An arginine on a helix, close to an aspartate and an exposed phenylalanine, was the most distinctive residue of this site on the C2 domain of Dictyostelium discoideum Copine-C. The binder was a nanobody, and both chains are numbered sequentially. All structures and binding changes here were computed, with nothing measured at the bench.

Target: VTGKIEISAEEICQTNHHIFLSAEGIGLDKKDLFSSDPYYKIYKTNPNGEQLLVFQSIVIKSNVNPLWPELHMELEKFNGGDMFRELLIEVYDYDSIGAHDLIGITRTTTDAILRGVIEYPLIN

Starting nanobody: QVQLQESGGGLVQPGGSLRLSCAASGTIFGLYLMGWYRQAPGKERELVASILKNGDARYAESVEGRFTISRDNVKNTLYLQMNSLKPEDTAMYYCRDIITGSWGQGTQVTVSS

The nanobody's CDR2 faced target F84, D111 and R115, while its CDR3 made backbone hydrogen bonds with target R107. Below, substituted positions belong to the binder, and the residues they touched belong to the target.

## Step 1: R58E and I99V

R58 in CDR2 lay against F84 and R115 and formed a salt bridge with D111. I99 in CDR3 paired with the R107 backbone and touched Y120 and P121. With both substitutions, the prediction was much looser binding. No reliable complex emerged, though an acid beside D111 may have been repelled.

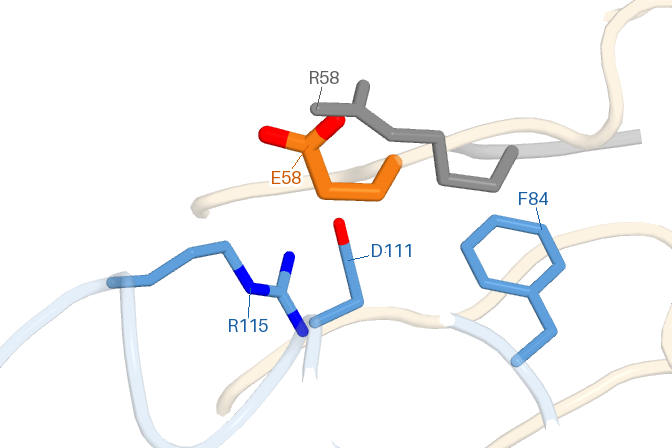
Binder R58E is shown with target F84, D111 and R115, with the old side chain gray, the new one orange and target residues blue. These views use one predicted model apiece and draw its polar contacts as dashes; only those that persist from model to model count as bonds in the text.

## Step 2: A57E and I99V

A57 in CDR2 had no stable contact, and I99 sat on Y120 and P121. Predicted binding stayed level, so the starting design was retained. E57 found no partner, while V99 kept isoleucine's contacts, as suits a similar branched side chain.

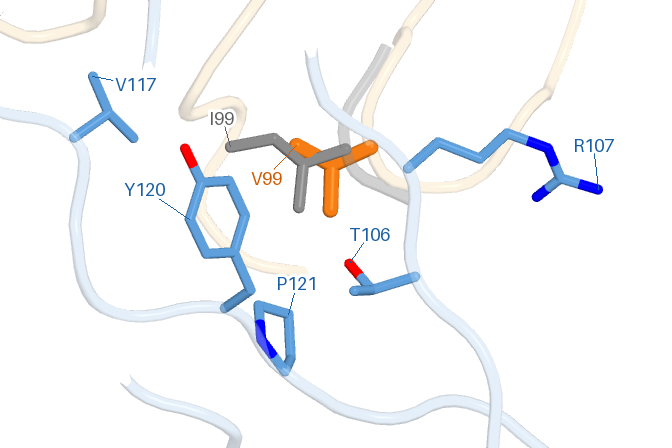
Binder I99V is shown with target T106, R107, V117, Y120 and P121.

## Step 3: I28E and Y59D

Neither I28 in CDR1 nor Y59 in CDR2 touched the target consistently. Following these substitutions, the binder was predicted to bind more strongly, and it became the best design so far. E28 made no lasting contact and D59 only grazed F84. Elsewhere, binder Y32 met P121, L47 met F84 and S50 hydrogen-bonded to R115, so the benefit may have been indirect.

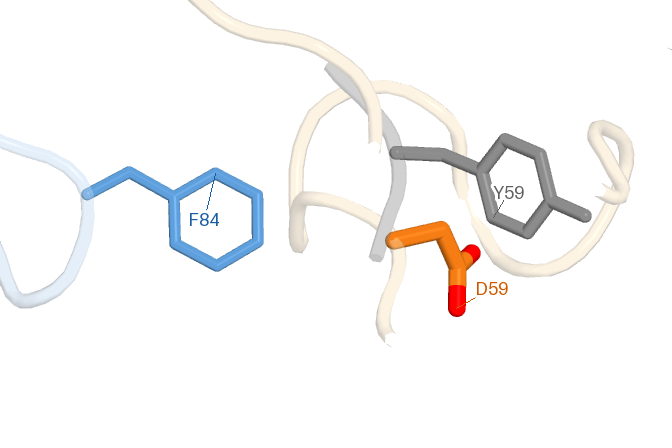
Binder Y59D is shown with target F84.

## Step 4: R58Y and D59Y

R58 bridged to D111, and D59 skimmed F84. The takeaway was that predicted binding deteriorated sharply. The model settled on no convincing arrangement, but losing the salt bridge while adding bulky rings was a plausible cause.

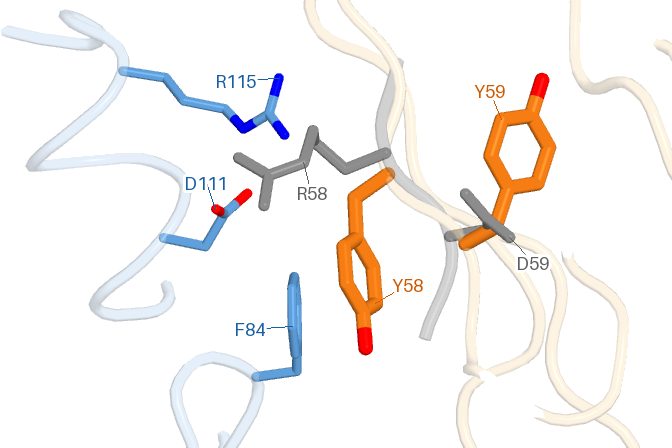
Binder R58Y and D59Y are shown with target F84, D111 and R115.

## Step 5: I98L and G101L

In CDR3, I98 rested on R107 and T108, and G101 brushed R107. With these leucines, the modelled binder gripped the target far worse. There was no dependable complex to inspect. Either substitution might have distorted the loop that paired with R107.

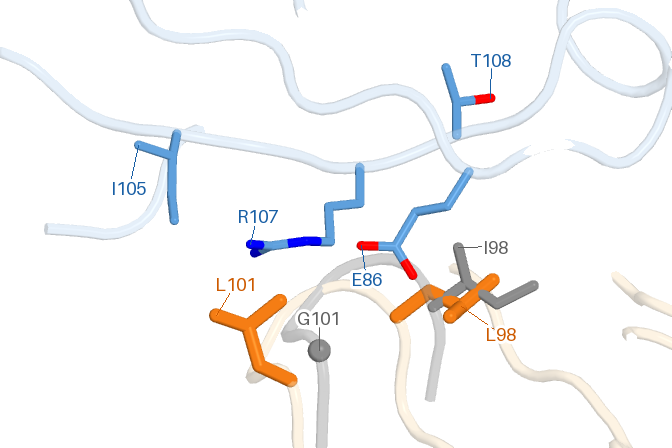
Binder I98L and G101L are shown with target E86, I105, R107 and T108.

## Step 6: F29P and D56Y

F29 in CDR1 covered V1 and I123, while D56 in CDR2 held R115 through a salt bridge and a backbone hydrogen bond. The pair was predicted to be a wash and was not kept. P29 hardly reached V1, and Y56 simply leaned on R115, suggesting that the lost contacts were dispensable.

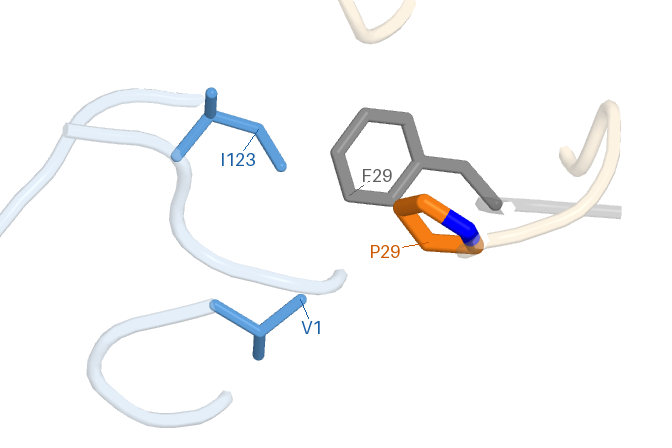
Binder F29P is shown with target V1 and I123.

## Step 7: Y32S and R58F

Y32 in CDR1 touched P121, and R58 paired with D111. Here the model gave much looser binding. S32 lost P121, while F58 kept arginine's neighbors without the salt bridge. A nonpolar ring probably suited charged D111 poorly, though its effect was not isolated.

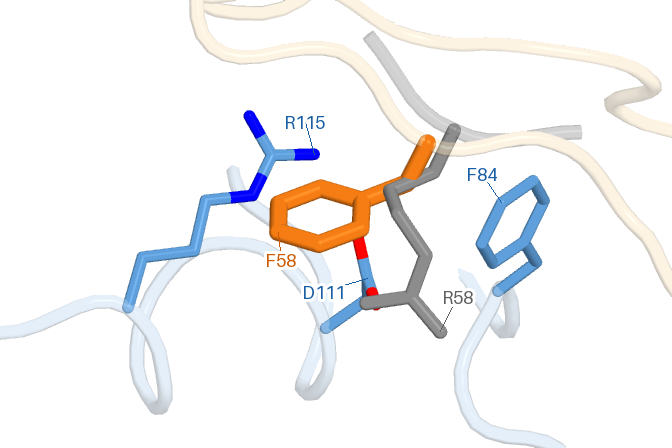
Binder R58F is shown with target F84, D111 and R115.

## Step 8: D56L and I98P

D56 engaged R115, and I98 lay on R107 and T108. Given these substitutions, computed binding dropped steeply, and no credible complex formed. Since D56 had been replaceable in step 6, I suspected that proline had disturbed the CDR3 backbone.

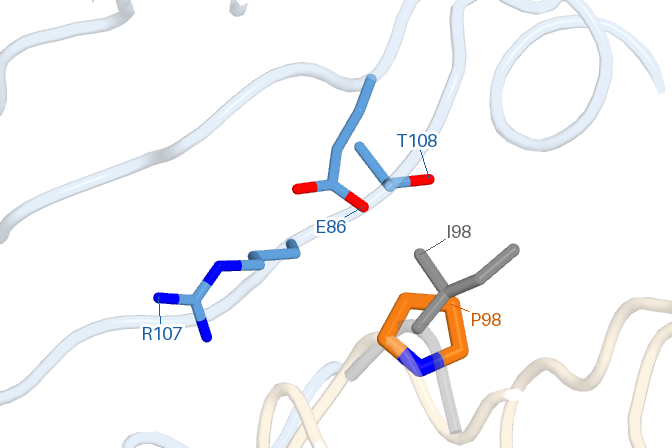
Binder I98P is shown with target E86, R107 and T108.

## Step 9: F29Y and I98A

F29 contacted V1 and I123, and I98 contacted R107 and T108. After these substitutions, the binder was expected to bind far more weakly. Its placement was uncertain, but alanine may have been too small to support CDR3 against the target strand.

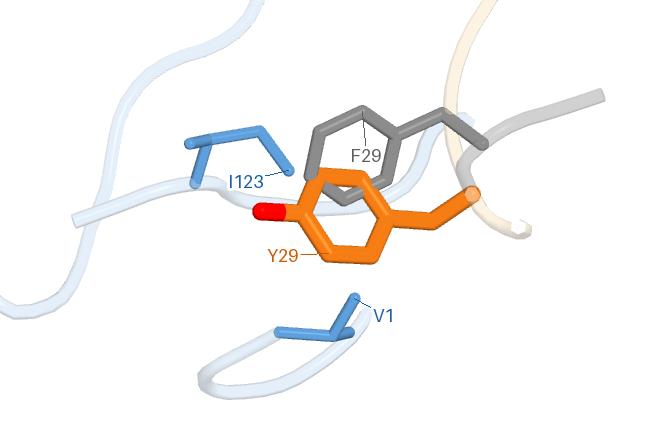
Binder F29Y is shown with target V1 and I123.

## Step 10: D56N and R58Y

D56 and R58 formed salt bridges with R115 and D111, respectively. The upshot was that predicted binding deteriorated. N56 only brushed R115, Y58 kept just F84, and CDR1 lost contacts with A112, P121 and I123. Giving up both charge pairs may have loosened the wider interface.

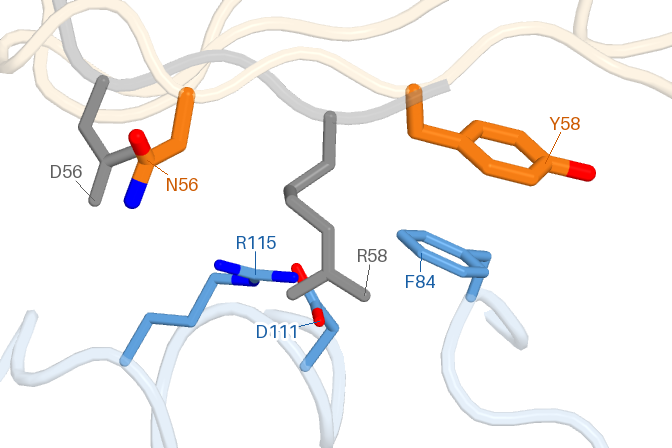
Binder R58Y and D56N are shown with target F84, D111 and R115.

## Step 11: D59N and I98Y

D59 grazed F84, and I98 sat on R107 and T108. With these substitutions, the modelled grip was about the same, and neither was kept. N59 lost F84, while Y98 spread across E86, R107 and T109. That reach may have been offset by losses elsewhere, including binder Y37's hydrogen bond to E86.

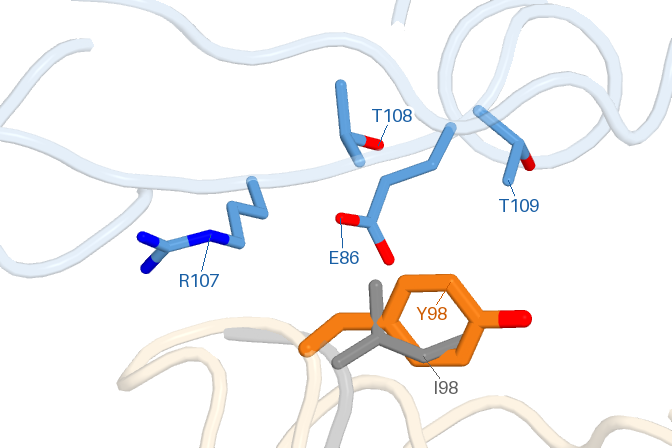
Binder I98Y is shown with target E86, R107, T108 and T109.

## Step 12: F29Y and Y32S

F29 lay on V1 and I123, and Y32 on P121. This combination was likely a wash in the model, so the step 3 design stayed. S32 let go of P121, but Y29 picked it up, perhaps compensating. This cast more suspicion on R58F in step 7 and I98A in step 9.

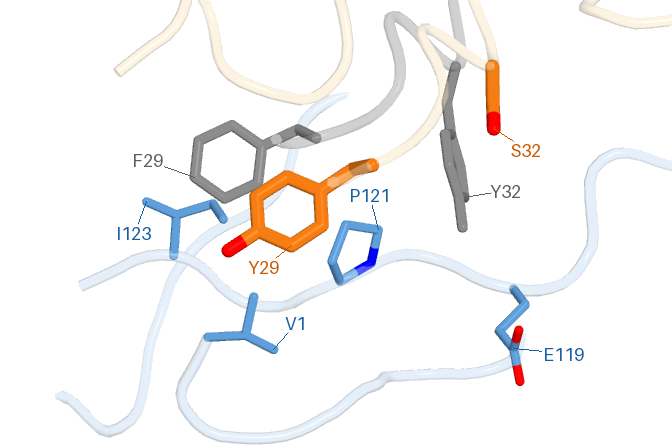
Binder F29Y and Y32S are shown with target V1, E119, P121 and I123.

## Step 13: Y32L and A57E

Y32 rested on P121, and A57 just reached R115. Introducing both substitutions gave tighter predicted binding and a new best design so far. The contacts were unchanged and did not explain the gain. Leucine may have fitted the proline ring better, or glutamate may have favored the nearby positive charge.

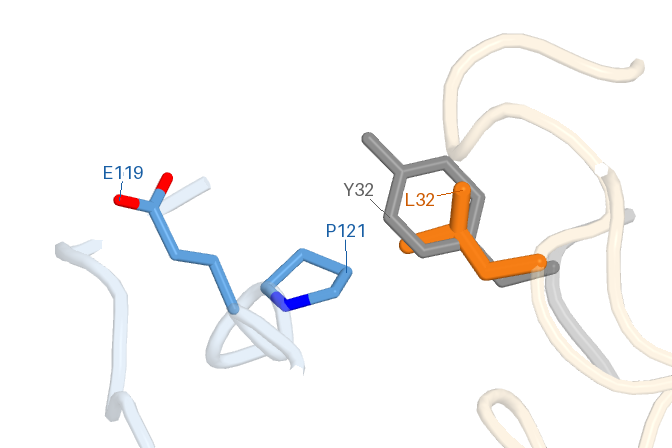
Binder Y32L is shown with target E119 and P121.

## Step 14: R58T and I99V

R58 bridged to D111 but also sat near the like charge of R115, while I99 touched Y120 and P121. Predicted binding rose, and both substitutions joined the best design so far. V99 kept the same contacts. T58 still touched F84 and hydrogen-bonded to both D111 and R115.

A small hydroxyl group could plausibly serve both charges without repulsion, which the acid and rings tried earlier apparently could not. Still, R58T was never tested alone.

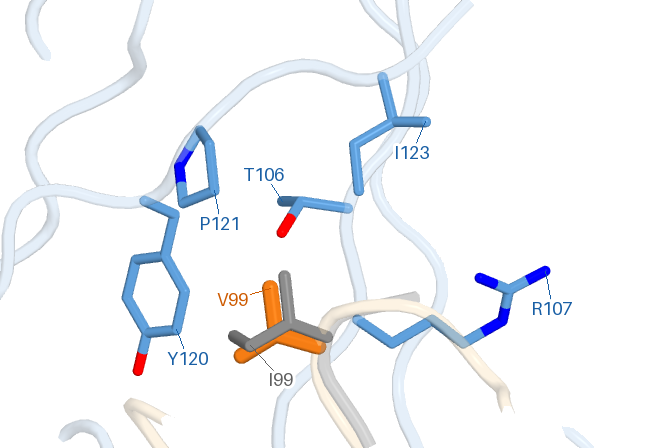
Binder I99V is shown with target T106, R107, Y120, P121 and I123.

## Step 15: L52Y and R96H

L52 in CDR2 lay against R115 and I118, and R96 in CDR3 formed a salt bridge with E86. Following these substitutions, the binder was predicted to bind more weakly. H96 kept a hydrogen bond to E86 but no salt bridge. Y52 hydrogen-bonded to D111, while binder T58 lost its bonds to D111 and R115, so the larger ring may have displaced it.

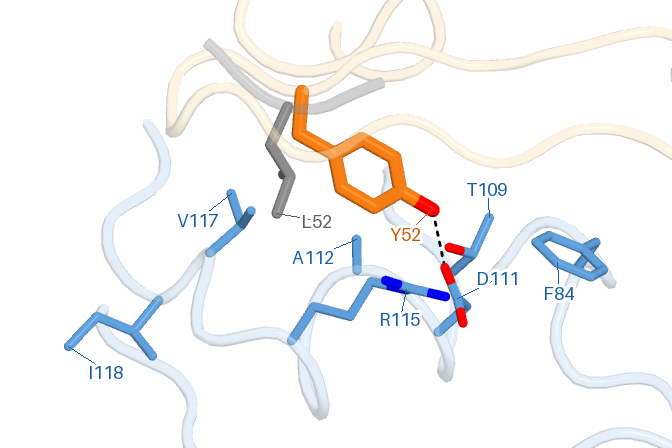
Binder L52Y is shown with target F84, T109, D111, A112, R115, V117 and I118.

## Step 16: T58R and D59Y

T58 linked D111 and R115, and D59 skimmed F84. The takeaway for these reversions was that computed binding deteriorated greatly. R58 regained its salt bridge but again sat near R115, and Y59 only grazed F84. Binder Y37 lost E86 and A60 lost F84. Renewed repulsion may have contributed, though the reversions were not separated.

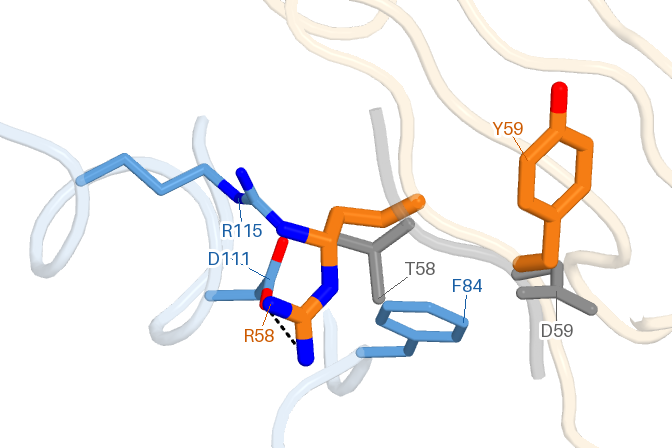
Binder T58R and D59Y are shown with target F84, D111 and R115.

## What the target wanted

The best design overall came from step 14 and carried I28E, Y32L, A57E, R58T, Y59D and I99V. It was predicted to bind far better than the start.

Final nanobody: QVQLQESGGGLVQPGGSLRLSCAASGTEFGLLLMGWYRQAPGKERELVASILKNGDETDAESVEGRFTISRDNVKNTLYLQMNSLKPEDTAMYYCRDIVTGSWGQGTQVTVSS

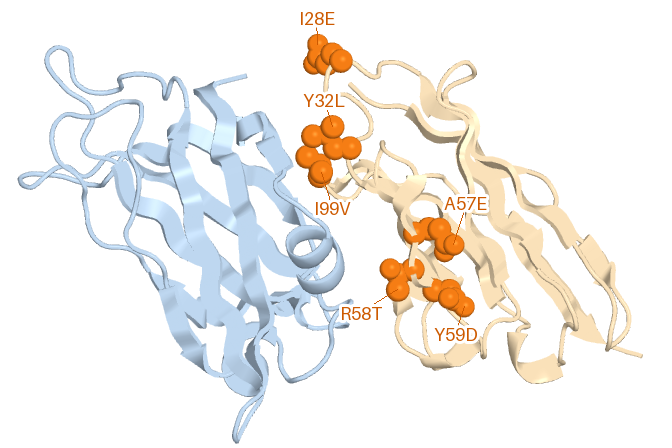
The whole final complex is shown with the target pale blue, the binder pale orange and side chains that differ from the start as orange spheres.

The predictions favored a small polar side chain at binder position 58, bonding to target D111 and R115, with binder L47 and A60 against target F84. They also favored CDR3 backbone pairing with target R107, supported by isoleucine or tyrosine at binder 98 and valine or isoleucine at 99. Binder L32 covered target P121, while binder Y37 and R96 supplied polar partners for target E86. Acids at binder 28, 57 and 59 accompanied gains without clear contacts to explain them, and positions 29 and 56 tolerated some variety.

Designs fared worse in the predictions with an acid or aromatic ring at binder 58, with leucine, proline or alanine at 98, or with L52Y plus R96H. Every substitution was tested with a partner, so these were combinations to avoid, with individual blame uncertain.